# Fitting an antibody to a putative gamma-glutamylcyclotransferase

A tryptophan, set in a loop among acidic residues, was the most distinctive feature of this site on a putative gamma-glutamylcyclotransferase from the FCB group. The binder was an antibody Fv. All structures and binding effects here were computed, and would need confirming at the bench.

Target sequence: MNFFAYGSLIFEEVMYAVTGRRFEHCEAILVGYSRYQVRNASYPGLIQQINGRIEGVLYKDLDTLSWRQLDRFEGEYYARTAVHVMIDWEETTEAETYVFRETHRSLLSDEPWDSERFRMEHLDAFLGRYPGFERIDSDSTQ

Starting Fv: VH: EVQLQQSGAELVKPGASVKLSCTASGFTFSSNFYHWVKQRPEQGLEWIGRINVFDDIIKYDPKFQGKATITADTSSNSAYLQLSSLTSEDTAVYYCSRYSLYIGLDYWGQGTLVTVSA VL: DIQMTQSPSSLSASLGGKVTITCKASQDIINYLAWYQHKPGKGPRLLIHYASNLQPGIPSRFSGSGSGRDYSFSISNLEPEDIATYYCLQYSKGLTFGGGTKLEIK

Co-folded model of the target and the binder:
């Protein structure tokens, strides 16, 4: 199953730190969702929103172990959800992504999450907290 | 830095073929889509076709079907445009460009002039 | 096939002035429209994507707007380096360039 990343996992370095593997990937767009910064955090949550549009990355054909590592990395605030994403003006494909649970909506701010700000200001510090994929647990979901 | 470096100018005779190259650096070649664009002297930009290196799908504008052949080689991080059966109508600058689903054609090569002269 | 009609085809303006270029699509392109600057001997330079999003490093005197089928591009406080040909591109379904606008500074 393919994985649609919209937050820290957009960056291949983060994906590798979490899963210990590299995947073929391409740009993708998810429609019907919006992405907001989690309060007092550098990472986002995804919620359904009419007319929303999210630019992210599609990772191809994740194995079962990688999915377990992602589930552990994302933790209890997110639910793995089936979606369809656009990869070209003529192509959509099936994927799963992590949608912020409604029961935790109050943890999301009104501030849209900015992937370039994350790359510039937070990526190196984020990677410094992950010495390798084998140290991922529920507390490391950002 | 992101760069698309194109091969040098070509002077060729009618009826010949030419193969143009576009070499990528500063990003992952195999995760991207590459487009070719033609500009005749004193005319606008004209889309030729594209290769989606991620899934190896190639598409052409119908008027370039049979004229243009687009390929890619991941070992050299290069996309190619071959033009066959050249005529004076093929005299143009040919650009390669990277396609972003979010942005459109975001980075361009410097262009390659092809001159078809008897 | 989506047709793009760009107007005007040529334009002459004074330094420090403002110009506006328009592109009209034959159908709704839902803001998948880019604007390019093209100077002789160089590849086109992307200025604006998704109708209004200014590319990094591009001065704020460049702007874009519009929705649906109707899009506009403006340059304020014209400078000599703005002499170029400008193109729109729709990338909603296939790729279609506008016909171009040659800008001269008088």
């Amino acid at each position: 199953m393919n994985f649609f990343a919209y937050g820290s996992l957009i960056f291949e370095e983060v994906m590798y730190a979490v899963t210990g593997r590299r995947f073929e990937h391409c740009e993708a767009i998810l429609v019907g969702y919006s992405r907001y910064q989690v309060r007092n955090a550098s990472y986002p949550g995804l919620i359904q929103q009419i007319n929303g549009r999210i630019e992210g990355v599609l990772y191809k054909d994740l194995d079962t172990l990688s999915w377990r590592q992602l589930d552990r990395f994302e933790g209890e605030y997110y639910a793995r959800t089936a979606v369809h994403v656009m990869i070209d003006w003529e192509e959509t494909t099936e994927a799963e992504t992590y949608v912020f649970r409604e029961t935790h909506r109050s943890l999301l701010s009104d501030e849209p999450w900015d992937s370039e700000r994350f790359r510039m200001e937070h990526l190196d510090a984020f990677l410094g907290r992950y010495p390798g994929f084998e140290r991922i647990d529920s507390d490391s979901t950002q | 830095e992101v760069q698309l470096q194109q091969s040098g100018a070509e002077l060729v005779k009618p009826g010949a073929s030419v193969k143009l190259s576009c070499t990528a650096s500063g990003f992952t070649f195999s995760s991207n889509f590459y487009h070719w664009v033609k500009q005749r002297p004193e005319q606008g930009l004209e889309w030729i076709g594209r290769i989606n290196v991620f899934d190896d799908i190639i598409k052409y504008d119908p008027k370039f079907q049979g004229k243009a052949t687009i390929t890619a080689d991941t070992s050299s991080n290069s996309a190619y445009l071959q033009l066959s059966s050249l005529t004076s109508e093929d005299t143009a600058v040919y650009y390669c460009s990277r396609y972003s689903l979010y942005i459109g054609l975001d980075y361009w090569g410097q262009g390659t002039l092809v001159t078809v002269s008897a | 096939d989506i047709q793009m009609t760009q107007s005007p085809s040529s334009l002459s303006a004074s330094l420090g002035g403002k110009v506006t270029i328009t592109c009209k699509a034959s159908q709704d392109i839902i803001n998948y429209l880019a604007w390019y600057q093209h100077k002789p001997g160089k590849g086109p330079r992307l200025l604006i994507h998704y109708a209004s999003n200014l590319q990094p490093g591009i001065p704020s005197r460049f702007s874009g707007s519009g929705s649906g089928r109707d899009y506009s591009f403006s340059i304020s406080n014209l400078e000599p380096e703005d002499i170029a040909t400008y193109y729109c591109l729709q990338y909603s379904k296939g790729l279609t360039f506008g016909g171009g606008t040659k800008l001269e500074i008088k």

The prefixes H: and L: mark the antibody's heavy and light chains, and unprefixed residues belong to the target. Numbering runs sequentially along each chain rather than following an antibody scheme.

In the starting model, H:H35 and H:Y99 lay against that tryptophan, W89, and H:R50 formed a salt bridge with D88. CDR-H3 covered the strand from E27 to I29, H:F54 sat between C26 and K60, and L:Y32 and L:Y50 met R53. This Fv served as the first lead.

## Design 1

Once H:Y99Q/H:S100A/H:L101Y/H:Y102R was introduced, the predicted interaction weakened sharply. These CDR-H3 positions had supplied packing against W89 and I29, along with hydrogen bonds to E27 and the G56 backbone. The variant could not be placed reliably, so its contacts were unknown. Replacing so much of the central loop probably spoiled its fit.

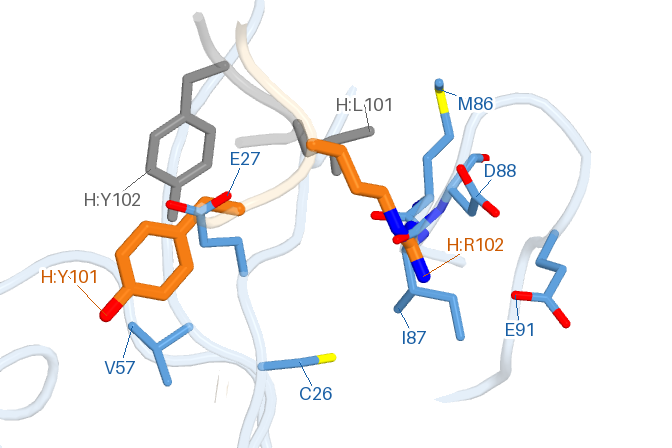
H:L101Y/H:Y102R overlaid on the earlier pose near E27, I87 and D88, with old side chains gray, new ones orange and target residues blue. The close-ups each come from a single predicted structure, whose polar contacts are dashed; only those that persist from model to model count as bonds in the text.

## Design 2

For H:F33L/H:Y99S, the model expected binding to fall steeply. H:F33 in CDR-H1 had rested against D88, and H:Y99 against W89. No trustworthy pose emerged, but exchanging both rings for smaller side chains plausibly left that loop poorly supported.

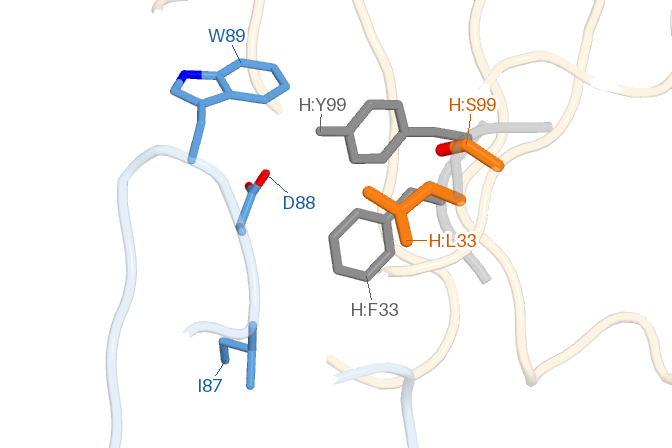
H:F33L/H:Y99S superimposed on the earlier pose beside I87, D88 and W89.

## Design 3

The L:Y50I/L:G94N variant's predicted affinity sank far below that of the current lead. L:Y50 in CDR-L2 had leaned on R53, while L:G94 in CDR-L3 only grazed W89. Isoleucine lacks an aromatic face for arginine to lie on, and asparagine needs more room than glycine. Either could have mattered, but the new pose was too uncertain to tell.

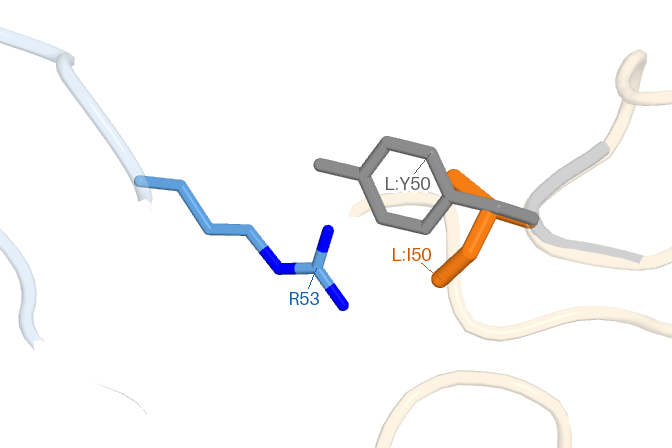
L:Y50I laid onto the earlier pose next to R53.

## Design 4

The prediction marked H:Y99F/H:Y102F as strongly affinity-enhancing. Each substitution removed a hydroxyl from a CDR-H3 ring. H:F99 stayed against W89. H:F102 gave up the hydrogen bond to the G56 backbone but packed against A28 and G56 as well as E27, I29 and E55. Elsewhere, H:K59 gained a salt bridge with E91.

Burying a hydroxyl means stripping away its water, a cost that a hydrogen bond does not always repay. That may explain the gain, though neither position was tested alone. This variant became the current lead.

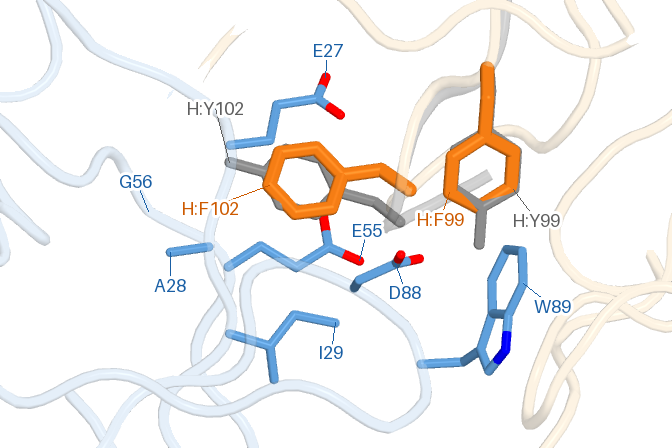
H:Y99F/H:Y102F with E27, I29, E55, G56 and W89.

## Design 5

With H:L101I/L:Y91W in place, the modelled interaction strengthened. H:I101 kept its backbone hydrogen bond to E27 and its contacts with I29, I87 and D88, while trading A28 for M86. In CDR-L3, L:W91 just reached W89, where the tyrosine had made no lasting contact. L:Y50 also settled back against R53.

Isoleucine's branching may have suited this largely nonpolar patch, or the larger ring may have helped fill the interface. Both substitutions were carried forward in the current lead.

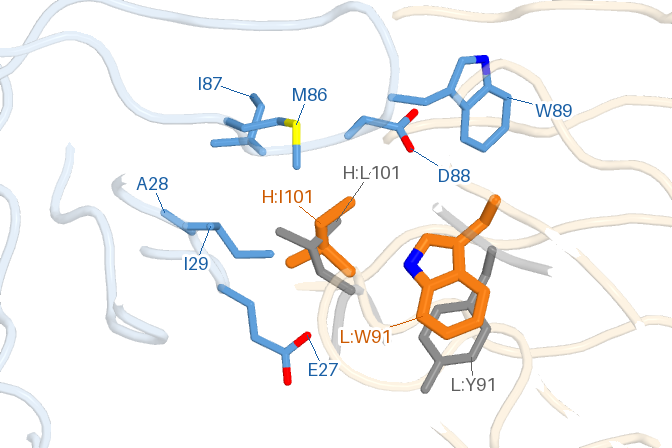
H:L101I/L:Y91W beside E27, I29, M86, I87 and W89.

## Design 6

For H:N32Y/H:F54Y/L:Y32E/L:L95P, binding was expected to hold about level. H:Y32 in CDR-H1 made a new contact with E27. H:Y54 in CDR-H2 stayed against H25, C26, L58 and K60, losing E24 and I87 but hydrogen bonding to K60 through its backbone. L:P95 still touched W89, whereas L:E32 lost the tyrosine's contacts with R53 and M86.

H:K59 reached W89, but H:F99 left it and the salt bridge from H:D55 to K60 broke. Gains and losses may have cancelled, and the current lead was kept.

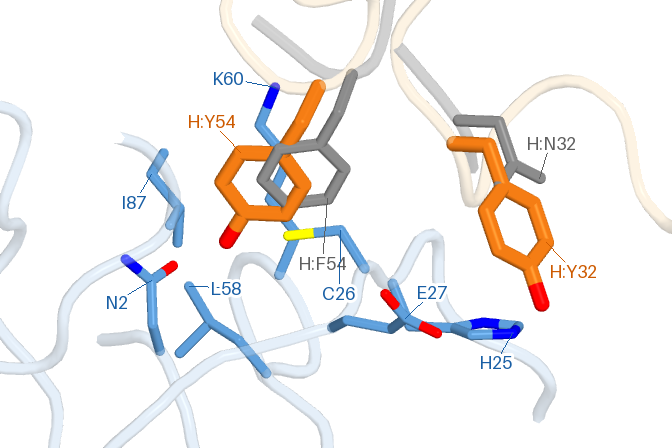
H:N32Y/H:F54Y among H25, C26, E27, L58 and K60.

## Design 7

The L:G94N/L:L95W variant's computed affinity dropped far below the current lead's. Both enlarged CDR-L3 side chains pressed against W89, and L:W95 also reached D88. However, H:H35 and the framework residue H:W47 lost W89, and H:F54 lost I87. The added bulk seemed to displace W89 from its heavy-chain seat, a reminder that new contacts can cost existing ones.

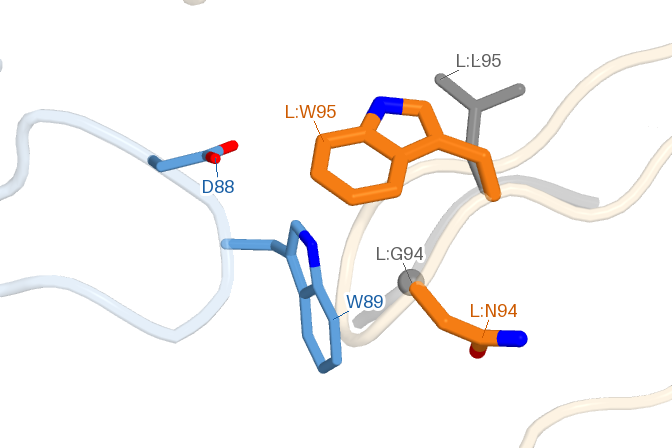
L:G94N/L:L95W next to D88 and W89.

## Design 8

H:F54V/H:F102V/L:Y32F/L:L95H was predicted to be strongly affinity-reducing. H:F54 had spanned E24, H25, C26, L58, K60 and I87, but valine reached only K60. H:V102 lost E27, and L:F32 still touched R53 but could not hydrogen bond to it. L:H95 merely brushed D88 and W89, while H:H35 and H:W47 lost W89. New hydrogen bonds from H:S30 to E24 and L:Y50 to R53 apparently could not offset so much lost packing.

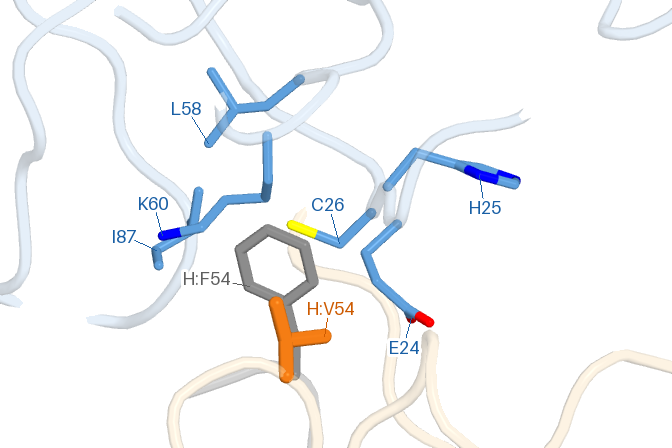
H:F54V with H25, C26, L58, K60 and I87.

## Design 9

Once H:F33Y/H:F102Y/L:I30Y/L:K93G went in, the predicted interaction became much weaker. The added hydroxyls both found backbone partners, H:Y33 at I87 and H:Y102 at G56. L:Y30 in CDR-L1 stayed clear of the target, like the isoleucine before it. L:G93 in CDR-L3 lost the lysine's contact with E90, and H:D55 lost its salt bridge with K60.

The result agreed with design 4 in suggesting that the G56 hydrogen bond was no bargain, though removing a lysine from beside an acidic loop could also have hurt.

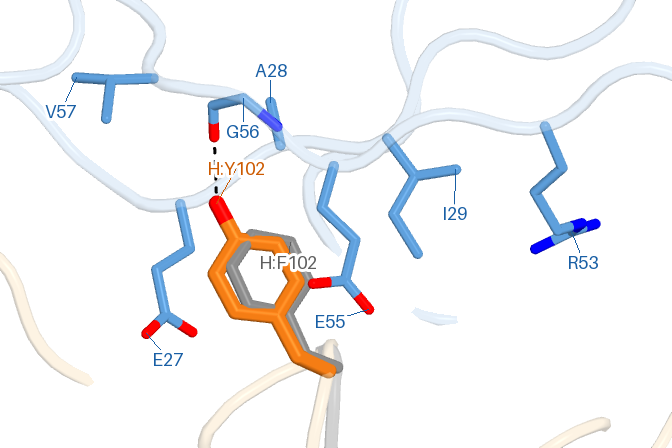
H:F102Y near E27, I29, E55 and G56.

## Design 10

For H:I101R/L:S92Y, the model expected a large fall in binding. H:R101 kept the backbone hydrogen bond to E27 and still touched I29 and D88, but lost M86 and I87 and formed no salt bridge. L:Y92 in CDR-L3 only skimmed W89, as serine had. The likelier culprit was an unpaired charge in a spot suited to a hydrophobic side chain.

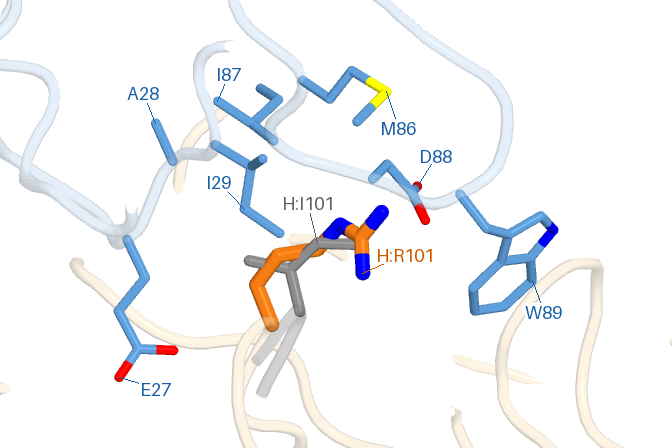
H:I101R among E27, I29, M86, I87 and D88.

## Design 11

The H:N52K/H:F54Y/H:F99Y/H:I101N variant's predicted affinity ended up far beneath the current lead's. H:K52 in CDR-H2 gained a salt bridge with E91, and H:Y99 remained against W89. H:N101 kept the E27 hydrogen bond and added one to the M86 backbone, but lost all of isoleucine's packing. H:Y54 retained only K60.

Since the design 6 combination had tolerated H:Y54, the polar residue at position 101 was a stronger suspect, although the restored hydroxyl at 99 may have contributed.

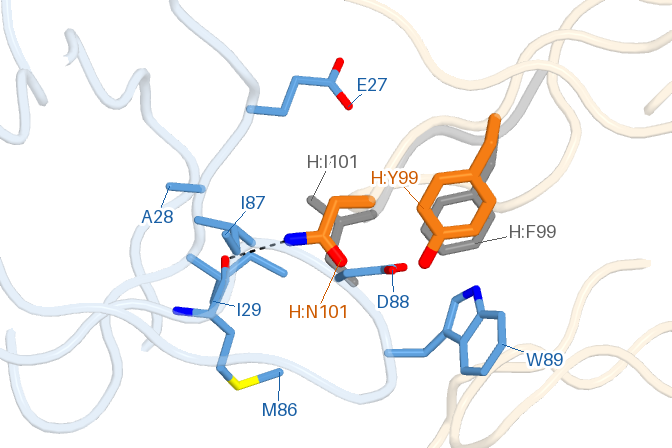
H:F99Y/H:I101N beside E27, M86, I87 and W89.

## Design 12

The computed verdict on H:F54V/H:F102R/L:Y32F/L:K93G was strongly affinity-reducing. H:R102 formed salt bridges with E27 and E55, but left I29, and neighbouring H:I101 lost its backbone hydrogen bond to E27. H:V54 touched only C26 and K60, L:F32 lost R53, and L:G93 scarcely reached E90. Pairing charges seemed a poor exchange for the lost packing and hydrogen bonds.

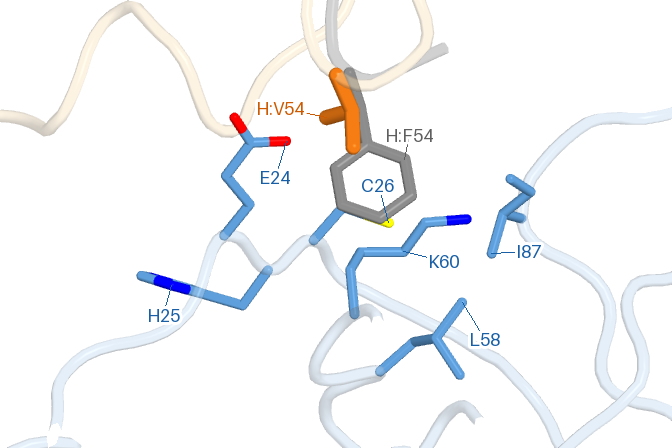
H:F54V near C26, L58 and K60.

## Design 13

After H:F102R/L:Y32F was introduced, the modelled interaction weakened greatly. H:R102 made a salt bridge with E27 and touched E55, but again abandoned I29, while H:I101 lost both its hydrogen bond and its packing with E27. L:F32 lay against I29 and M86 without engaging R53.

This pair from design 12 was thus damaging even with H:F54 and L:K93 intact. Design 6 had tolerated losing the link between L:Y32 and R53, which pointed toward the arginine without proving it responsible.

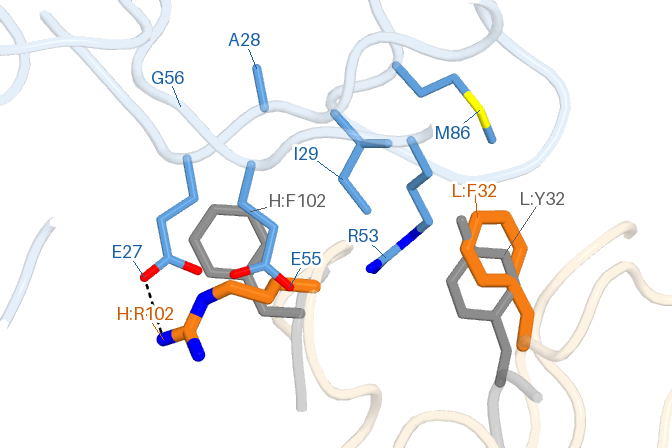
H:F102R/L:Y32F with E27, I29, R53, E55 and M86.

## Design 14

For H:F54D/L:K93A, binding was expected to fall a long way. H:D54 formed a salt bridge with K60, but H:D55 lost its own, and the ring's other contacts vanished. H:S31 gained a hydrogen bond to E24 while losing its packing and backbone hydrogen bond with H25. L:A93 no longer reached E90. As with valine, a short side chain at position 54 probably left too much surface uncovered.

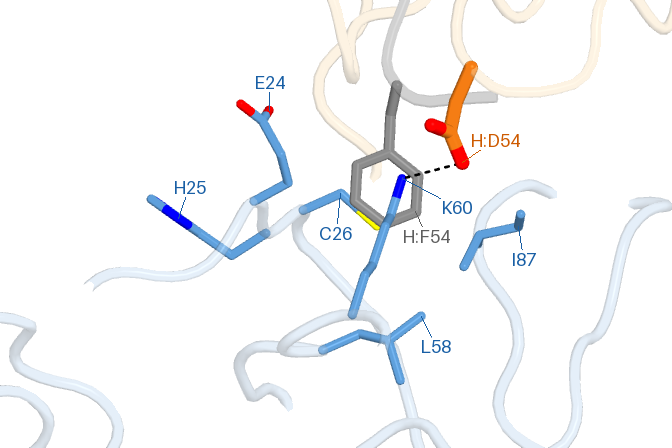
H:F54D beside H25, C26, L58 and K60.

## Design 15

The H:I101L/H:F102R/L:Y32F/L:K93G variant's affinity was predicted to lie far below the current lead's. H:L101 kept the E27 hydrogen bond and most of isoleucine's packing. H:R102 touched only E55, with no salt bridge. L:F32 contacted R53 without a hydrogen bond, and L:G93 hardly met E90. Leucine had served in earlier leads, so losing the ring at 102 looked the likelier explanation.

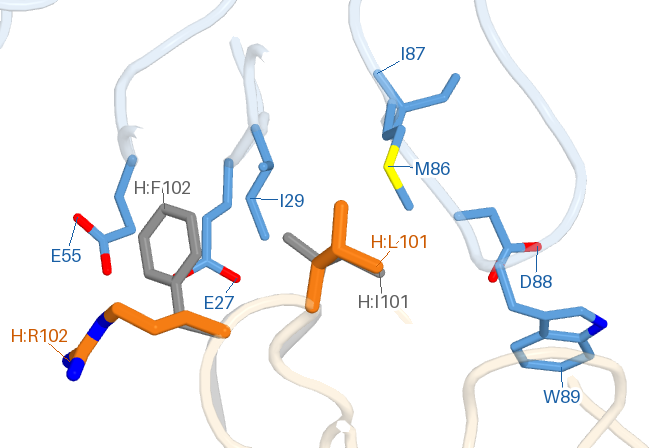
H:I101L/H:F102R near E27, I29, E55 and M86.

## Design 16

H:S30T/H:N32Y/H:D56G/H:I57D was predicted to be affinity-enhancing. H:Y32 rested against E27, as in design 6, and H:T30 lightly touched H25. In CDR-H2, position 56 had no lasting target contact before or after, while H:D57 put a negative charge near E91, which would normally be unfavorable. L:K93 gained a salt bridge with E90, and H:D55 lost the one with K60.

The new ring contact and salt bridge may have helped, but the contacts did not fully explain the gain. All four substitutions were kept.

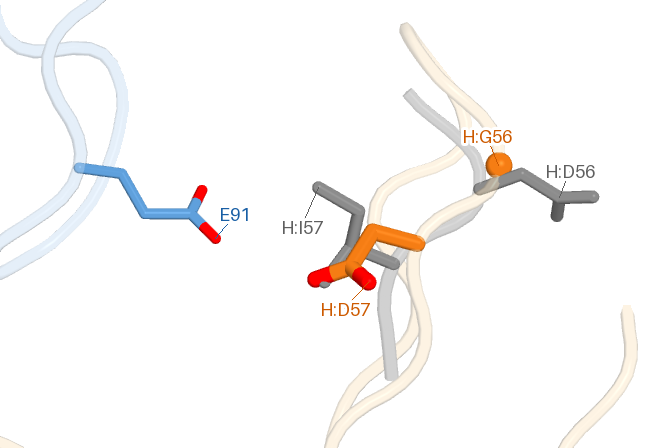
H:D56G/H:I57D near E91.

## What this target wanted from a binder

Design 16 was the best overall, with a confidently modelled interface and much stronger predicted binding than the starting Fv. It carried H:S30T/H:N32Y/H:D56G/H:I57D/H:Y99F/H:L101I/H:Y102F/L:Y91W.

Final Fv: VH: EVQLQQSGAELVKPGASVKLSCTASGFTFTSYFYHWVKQRPEQGLEWIGRINVFDGDIKYDPKFQGKATITADTSSNSAYLQLSSLTSEDTAVYYCSRFSIFIGLDYWGQGTLVTVSA VL: DIQMTQSPSSLSASLGGKVTITCKASQDIINYLAWYQHKPGKGPRLLIHYASNLQPGIPSRFSGSGSGRDYSFSISNLEPEDIATYYCLQWSKGLTFGGGTKLEIK

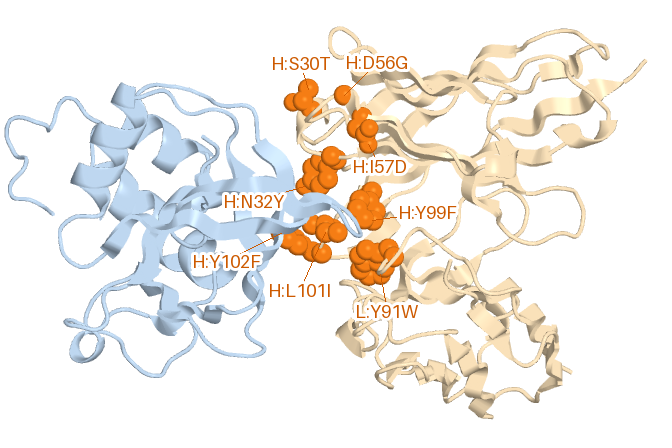
The final complex, with the target pale blue, the binder pale orange and side chains that differ from the start shown as orange spheres.

The predictions favored a hydrophobic CDR-H3 tip, with isoleucine or leucine at H:101 against I29 and I87, and phenylalanine at H:102 across E27, I29 and E55. They also favored an aromatic ring at H:54 over C26, L58 and K60, and keeping H:F33 and H:F99 by the loop bearing W89. That tryptophan sat best against H:H35, H:W47 and L:L95, with glycine retained at L:94.

Polar contacts surrounded this core in the best model. H:S31 bonded to H25, and H:S100 and the H:I101 backbone to E27. H:R50, H:K59 and L:K93 paired with the acidic D88, E90 and E91, while L:Y32 and L:Y50 met R53.

Because substitutions always came in groups, individual preferences remained inferences. On that basis, the predictions argued against shrinking H:54 or H:102, putting polar or charged side chains at H:101, removing L:K93, and crowding W89. Even on this acidic surface, they disfavored giving up a well-seated hydrophobic side chain to gain a salt bridge.